Client: The target is the N-terminal domain of a TrmB-type transcription regulator from Halalkalicoccus; proteins of this family control gene expression. The binder is an antibody Fv, a heavy and a light variable domain, each numbered sequentially along the chain as shown.

Target sequence: MNEKKEYMSNAGRKPRVTDDELIDTIRQLTDTNENIVVTTPEITDELPIAQRSVYDRLIKLNDEERVQKKKVGARAIVWWVNADE

Starting binder, heavy then light: VH: QVQLVQSGAEVVKPGASVKVSCKASGYIIEIYITHWVRQAPGQGLEWIGSIFAVLGIINYAQKFQGRATLTVDTSISTAYMELSRLRSDDTAVYYCTRWVFSPTIRMWVWGKGTTVTVSS VL: DIVMTQTPLSLSVTPGQPASISCKSSQSLVSSYGNTYLSWYLQKPGQSPQSLIYKASNRASGVPDRFSGSGSGTDFTLKISRVEAEDVGVYYCGQSLHGTLTFGSGTKVEIK

Predicted complex (target, then binder):
Amino acid sequence: MNEKKEYMSNAGRKPRVTDDELIDTIRQLTDTNENIVVTTPEITDELPIAQRSVYDRLIKLNDEERVQKKKVGARAIVWWVNADE
Amino acid sequence: QVQLVQSGAEVVKPGASVKVSCKASGYIIEIYITHWVRQAPGQGLEWIGSIFAVLGIINYAQKFQGRATLTVDTSISTAYMELSRLRSDDTAVYYCTRWVFSPTIRMWVWGKGTTVTVSS
Amino acid sequence: DIVMTQTPLSLSVTPGQPASISCKSSQSLVSSYGNTYLSWYLQKPGQSPQSLIYKASNRASGVPDRFSGSGSGTDFTLKISRVEAEDVGVYYCGQSLHGTLTFGSGTKVEIK
Repeated sequence: MNEKKEYMSNAGRKPRVTDDELIDTIRQLTDTNENIVVTTPEITDELPIAQRSVYDRLIKLNDEERVQKKKVGARAIVWWVNADE
Repeated sequence: QVQLVQSGAEVVKPGASVKVSCKASGYIIEIYITHWVRQAPGQGLEWIGSIFAVLGIINYAQKFQGRATLTVDTSISTAYMELSRLRSDDTAVYYCTRWVFSPTIRMWVWGKGTTVTVSS
Repeated sequence: DIVMTQTPLSLSVTPGQPASISCKSSQSLVSSYGNTYLSWYLQKPGQSPQSLIYKASNRASGVPDRFSGSGSGTDFTLKISRVEAEDVGVYYCGQSLHGTLTFGSGTKVEIK
């Protein structure tokens, strides 16, 4: 089975959560000065995917400089997106 | 359960300083903004300032700039508000508050207040 | 530097009757994403303030549906469809958009 072929009847289907939807989730959660940053669990609470999948996606987006992160002690990572100019 | 537990009542003399504490439980204090608000007897709510310790962002209302100092001790999950050069019109109840947004709780959570009385 | 103007300053209501409180801000409270950062609080006698409404129209957790908020931009209204005895206290509006919390002067609600 060649898994490299795209299944055309599913070509119009998006992943359950796109990268843009993930970033928009962070922006909505940080749209006020009350939540300047968010944790992985907080992002996960707004999305229909597992926390491990959210975390892996956030790491990849951070490697691409689309999402910022900071480690807080030994216990947590906080995420945010920079505002557009 | 998100809770803010404040220190007990203080009676202080004019010209002195007071330091009010706000101990956070149920969350990591430095990654959320802590606001300080006061209320003089029979008066409304007056914002003092806010602190976001993880990024070092501290804001003060202009009226309190130079007299109020906001800090966080992350090792004991406690925010502090210190007010110096106290006057009789600083007599008030001092509150800490935080916005909570989770699937089950969407509200401002307030401490119970710390009464500070400035008495000559 | 946002000024919050709240009217009336006091209100005396017969139990079971509606009440309405107005709040006006000197600047728009609408964020770049279109959310309105106006909150309403109730301070019952001898207690801390408690949340009633956030983002202009959303009830905070545990708030009965007789409380509703409306408005956008600069003009806001809190309505209580049927005032009950436990609704006595001082109501505040407040903005949280621009890095400060700025409050209205309060509306004292009493039962007559």

What does the site look like?

Consultant: It combines a helix, the loop after it and nearby strands. The helix offers the target's Arg27, Gln28 and Asp31, which mostly face the light chain. The loop, around Asn33 to Val37, sits under both chains. Heavy-chain loops also reach Glu42 and the strand residues Lys70, Val72 and Val78. So the surface mixes acidic groups with greasy patches. Everything here, structures and binding effects alike, comes from computation and not from the bench, so whether any design really binds is unknown.

Client: Start with heavy p.Ile33Phe, in CDR-H1. How does that design fare?

Consultant: It is predicted to be harmless, level with the starting binder, which remains the incumbent. Ile33 packs against target Asn33, Glu34 and Ile36. Phe33 keeps Glu34 and Ile36 but gives up Asn33. Probably one nonpolar side chain simply stands in for another beside Ile36.

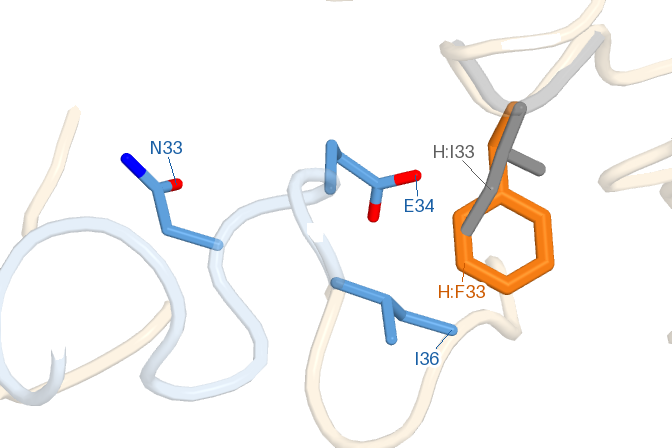
Heavy p.Ile33Phe, with the old side chain in gray, the new one in orange and target Asn33, Glu34 and Ile36 in blue. Throughout, dashed lines are the polar contacts of just the one model drawn; only those that persist from model to model count as bonds in the text.

Client: Next, two light-chain substitutions together in CDR-L1: p.Ser31Asp and p.Tyr37Ile.

Consultant: No real change is predicted, and the incumbent stays. Ser31 and Tyr37 both hydrogen-bond to target Asp31, and Tyr37 also packs on Asp31 and Thr32. In the new design, Asp31 of the light chain bonds to target Asn33 instead, and Ile37 packs on that same asparagine. Light Asn35 loses its hydrogen bond to target Asp31. The new contacts with Asn33 may offset the losses, though the pair can't be split into separate effects.

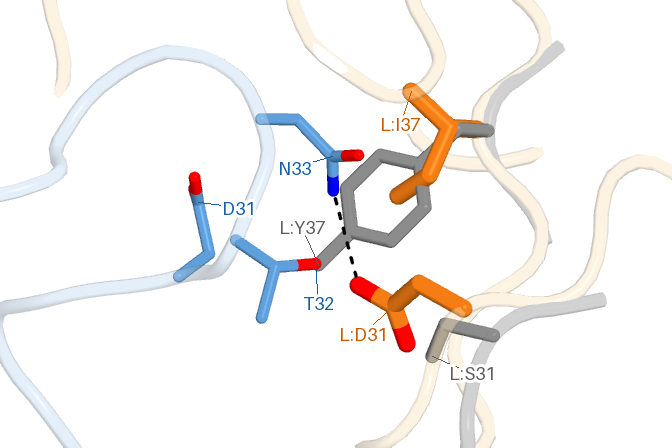
Light p.Ser31Asp and p.Tyr37Ile, with the old binder laid onto the new pose and target Asp31, Thr32 and Asn33 drawn.

Client: What about light p.Gly99Asn, in CDR-L3?

Consultant: This design is predicted to bind better, and it becomes the incumbent. The substituted residue hardly explains why: Gly99 only grazes target Asn33, and Asn99 only grazes Ile36. The larger change is that the binder settles differently. The backbone of heavy Ile31 now hydrogen-bonds to target Asn35, heavy Phe101 packs on Thr32, and light Tyr37 packs on Glu34. In exchange, heavy Ile33 loses Glu34 and Ile36, and heavy His35 loses its hydrogen bond to Glu34. Perhaps the new arrangement, more than the asparagine's own contacts, brings the gain.

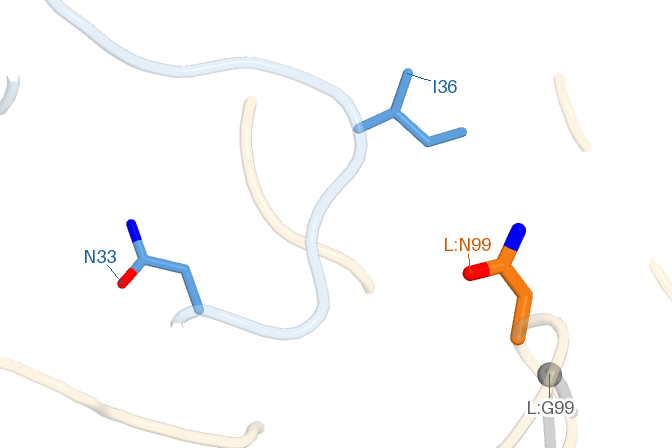
Light p.Gly99Asn beside target Asn33 and Ile36.

Client: With Asn99 in place, consider heavy p.Tyr32Ile in CDR-H1.

Consultant: It is predicted to be very harmful, so the incumbent is kept. Tyr32 hydrogen-bonds to target Glu42, while Ile32 finds no lasting partner on the target. Heavy Ile33 regains packing on Asn33, Glu34 and Ile36, but the Ile31 backbone bond to Asn35 and the Phe101 contact with Thr32 disappear. A likely reason is that isoleucine's side chain cannot hydrogen-bond to the acidic Glu42.

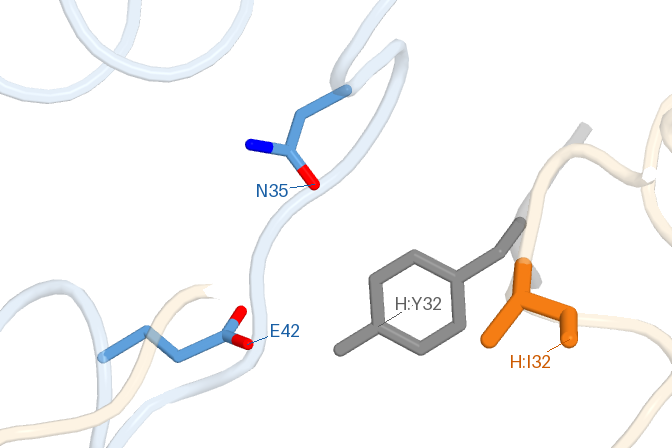
Heavy p.Tyr32Ile, with target Asn35 and Glu42 drawn.

Client: Then light p.Ser31Arg together with light p.Tyr33Gly?

Consultant: The pair is predicted to be harmless; the incumbent doesn't change. That is surprising from the contacts. Ser31 hydrogen-bonds to target Asp31, and Tyr33 packs on Arg27 and Asp31. Afterwards, Arg31 only brushes Thr30 and Asp31, and Gly33, with no side chain to speak of, only brushes Gln28 and Asp31. Nothing in the contact picture accounts for the lack of a penalty.

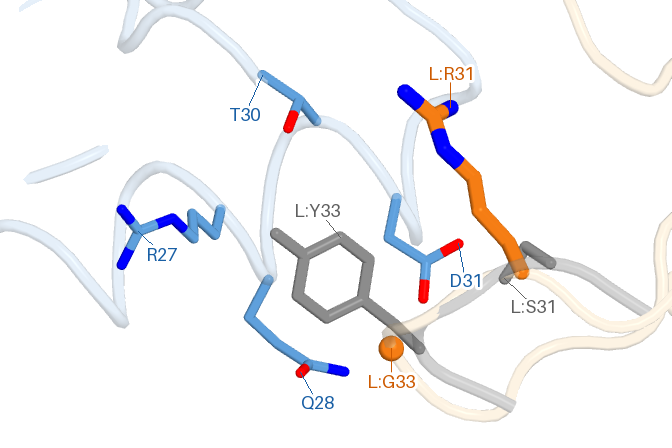
Light p.Ser31Arg and p.Tyr33Gly, with target Arg27, Gln28, Thr30 and Asp31 drawn.

Client: Back to heavy position 32, this time with a polar side chain: p.Tyr32Asn.

Consultant: This design is predicted to bind far worse, and the incumbent stands. Asn32 does make a hydrogen bond, but to target Asn35, and the one Tyr32 makes to Glu42 is gone. Heavy Ile33 and Trp108 pick up packing, on Asn33 and Ile36 and on Glu34 respectively, while Phe101 loses Thr32. Polarity alone therefore doesn't seem to replace tyrosine; asparagine is smaller and may not reach Glu42.

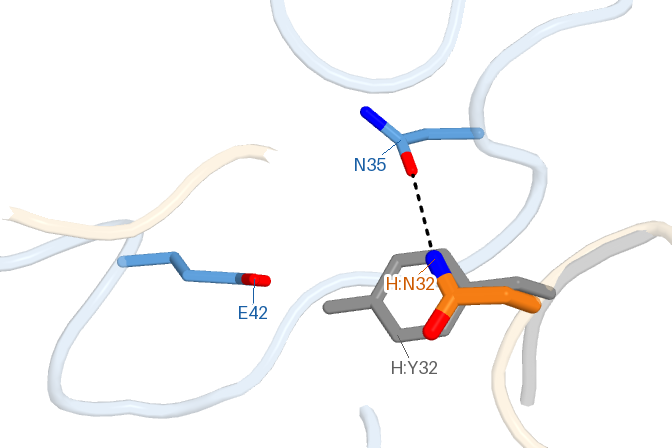
Heavy p.Tyr32Asn, with target Asn35 and Glu42 drawn.

Client: And light p.Ser96Asn, in CDR-L3?

Consultant: It is predicted to be harmful, so the incumbent remains. Ser96 hydrogen-bonds to target Glu34. Asn96 keeps that bond and even adds one from its backbone to target Asn33, so the local contacts don't explain the result. The losses lie elsewhere: the heavy Ile31 backbone bond to Asn35, Phe101 on Thr32, and the light Tyr37 hydrogen bond to Asp31. The bulkier side chain may disturb the surrounding fit.

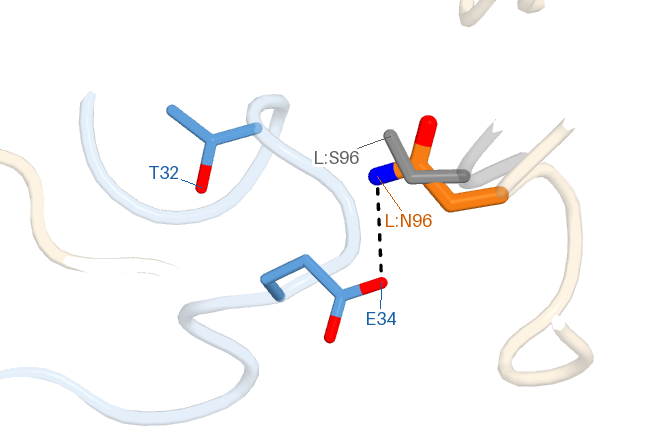
Light p.Ser96Asn, with target Thr32 and Glu34 drawn.

Client: Consider heavy p.Phe52Leu, in CDR-H2.

Consultant: This one is predicted to bind better and is the new incumbent, carrying Leu52 alongside light Asn99. Phe52 packs on target Ile36 and Val37; Leu52 holds only Ile36. Around it, though, heavy Leu55 now packs on Val37, Ile33 on Ile36, and Tyr32 on Glu42. The Ile31 backbone bond to Asn35 and the Phe101 contact with Thr32 are lost. A smaller greasy side chain perhaps leaves room for its neighbors on this nonpolar patch.

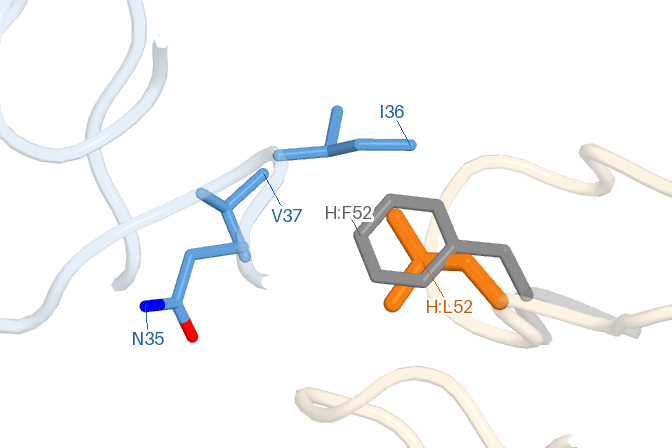
Heavy p.Phe52Leu, with target Asn35, Ile36 and Val37 drawn.

Client: How about heavy p.Trp99Phe, in CDR-H3?

Consultant: It is predicted to be harmless, and the incumbent holds its place. Trp99 packs on target Glu34, and so does Phe99. Heavy His35 gains packing on Asn33 and a hydrogen bond to that residue's backbone. Both side chains are aromatic, which probably explains why so little changes.

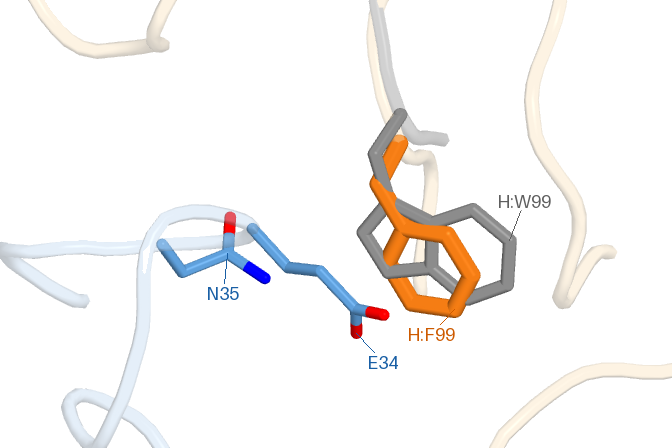
Heavy p.Trp99Phe, with target Glu34 and Asn35 drawn.

Client: Now one substitution in each chain: heavy p.Tyr32Thr and light p.Tyr33Met.

Consultant: Together they are predicted to bind worse, so the incumbent stays. Heavy Tyr32 both hydrogen-bonds to and packs on target Glu42; Thr32 has no stable contact at all. Light Met33, by contrast, keeps Tyr33's packing on Arg27 and Asp31 and adds Gln28. The contacts point to the shorter threonine as the weak spot, but this design doesn't separate the two.

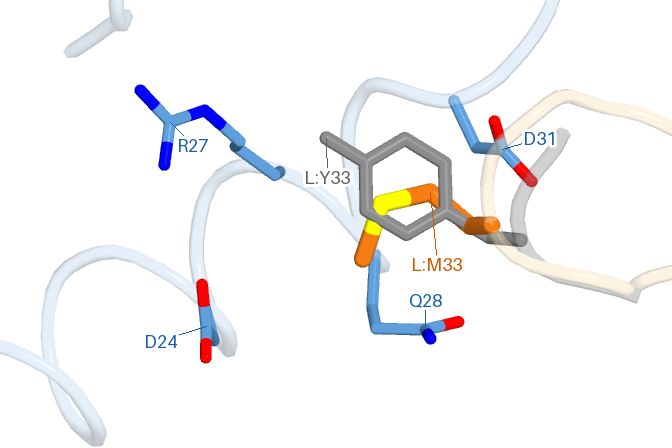
Light p.Tyr33Met from the paired design, with target Asp24, Arg27, Gln28 and Asp31 drawn.

Client: Light p.Tyr37Phe removes just a hydroxyl. Does that matter?

Consultant: Apparently not: the design is predicted to match the incumbent, which is retained. Tyr37 hydrogen-bonds to target Asp31 and packs on Asp31, Thr32 and Glu34. Phe37 loses the hydrogen bond and Thr32 but still packs on Asp31 and Glu34. The hydroxyl looks dispensable here.

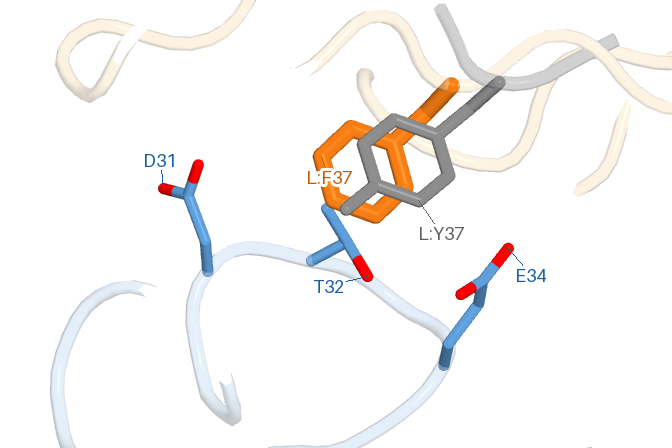
Light p.Tyr37Phe, with target Asp31, Thr32 and Glu34 drawn.

Client: Take heavy p.Trp99Phe again, now combined with light p.His98Asn.

Consultant: The combination is predicted to bind better and becomes the incumbent. Phe99 packs on target Asn33 as well as Glu34, whereas Trp99 has only Glu34. Light His98 merely grazes Asn33, and Asn98 has no steady contact. The binder shifts again: the Ile31 backbone bond to Asn35 and Phe101 on Thr32 return, and light Asn35 packs on Asp31, while heavy Tyr32 loses its packing on Glu42 and Ile33 and Ile57 lose Ile36. Since Phe99 alone is predicted to be neutral, the gain needs Asn98, either by itself or in partnership; it isn't clear which.

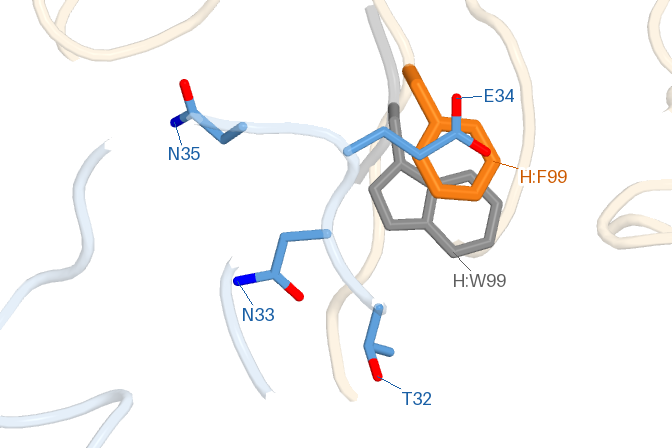
Heavy p.Trp99Phe from the paired design, with target Thr32, Asn33, Glu34 and Asn35 drawn.

Client: Then heavy p.Ile33His with heavy p.Val54Asp?

Consultant: The pair is predicted to be severely harmful; the incumbent is unchanged. Ile33 only skims target Glu34 and Asn35, but Val54 packs on Val37 and Lys70 and hydrogen-bonds to Lys70 through its backbone. For the new design, the model gives no reliable placement, so its contacts can't be read. A charged aspartate probably sits poorly against Val37, though which substitution does the damage is open.

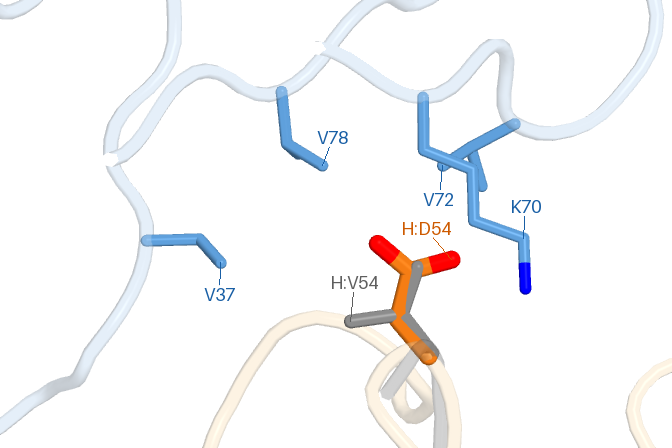
Heavy p.Val54Asp, with the variant laid onto the earlier design's pose and target Val37, Lys70, Val72 and Val78 drawn.

Client: Next, heavy p.Phe101Asn in CDR-H3.

Consultant: It is predicted to bind worse, and the incumbent stays. Phe101 packs on target Thr32; Asn101 just touches Asn35. The Ile31 backbone bond to Asn35 and Phe99's packing on Asn33 also go, despite new packing by heavy Ile33 and Ile57 on Ile36. Losing a large aromatic surface is the likely cost.

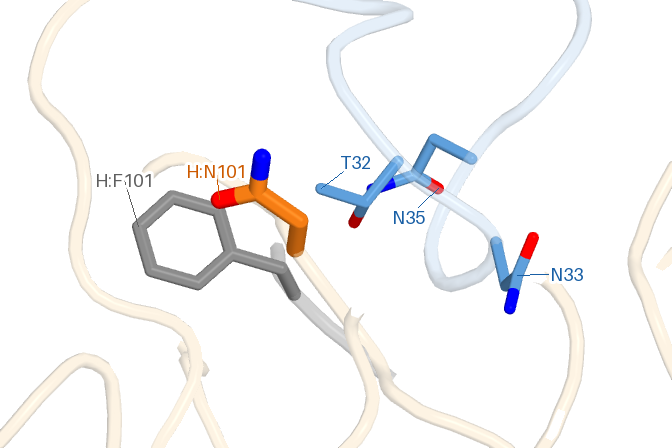
Heavy p.Phe101Asn, with target Thr32, Asn33 and Asn35 drawn.

Client: And heavy p.Ile33His by itself?

Consultant: Alone, it is predicted to be harmless, and the incumbent is not replaced. His33 packs on target Asn35 and Ile36, where Ile33 has only glancing contacts, and light Asn35 gains a hydrogen bond to Thr32. This shifts suspicion for the earlier pair onto Asp54, or onto the two acting together.

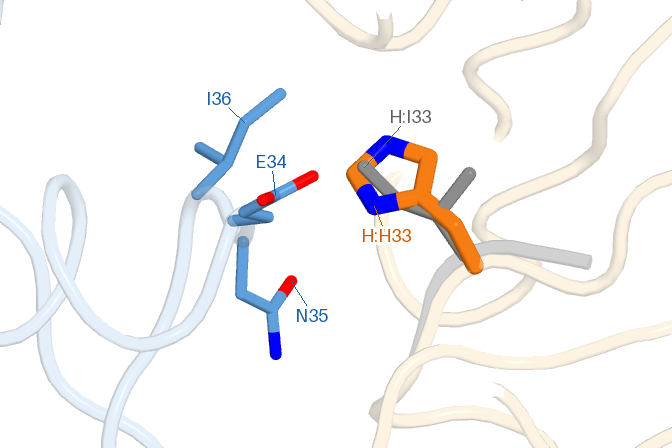
Heavy p.Ile33His, with target Glu34, Asn35 and Ile36 drawn.

Client: Which design stands at the end?

Consultant: The one with heavy Leu52 and Phe99 and light Asn98 and Asn99. It is predicted to bind far better than the starting binder, with a confidently modelled interface.

Final binder, heavy then light: VH: QVQLVQSGAEVVKPGASVKVSCKASGYIIEIYITHWVRQAPGQGLEWIGSILAVLGIINYAQKFQGRATLTVDTSISTAYMELSRLRSDDTAVYYCTRFVFSPTIRMWVWGKGTTVTVSS VL: DIVMTQTPLSLSVTPGQPASISCKSSQSLVSSYGNTYLSWYLQKPGQSPQSLIYKASNRASGVPDRFSGSGSGTDFTLKISRVEAEDVGVYYCGQSLNNTLTFGSGTKVEIK

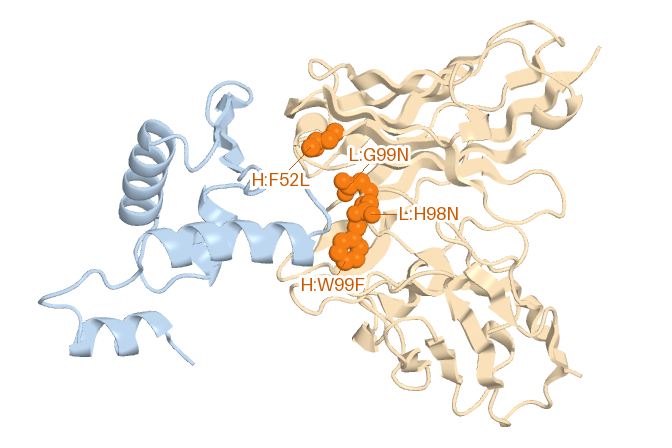
The whole final complex, with the target in pale blue, the binder in pale orange and the side chains that differ from the start as orange spheres.

Client: So what does this target want from a binder?

Consultant: The predictions favor keeping heavy Tyr32 opposite Glu42: isoleucine and asparagine are each far worse, and threonine is worse in a pair. They favor compact nonpolar side chains in CDR-H2, with Leu52 on Ile36 and Val54 by Val37 and Lys70; aspartate at 54 is best avoided, though it was seen only alongside His33. In CDR-H3, they favor aromatics: Phe101 on Thr32, and Phe99 on Asn33 and Glu34, the latter helpful only with light Asn98.

In the light chain, small Ser96 suits Glu34 better than asparagine does, and Asn99 is favored over glycine for reasons its contacts leave unclear. Heavy 33 and light 37 tolerate change, as does light 31 in the pairs seen. Light 33 is less certain: glycine passes in one pair, while methionine appears only beside the suspect Thr32. A new contact is no guarantee of a better prediction, as Asn32 and Asn96 both show.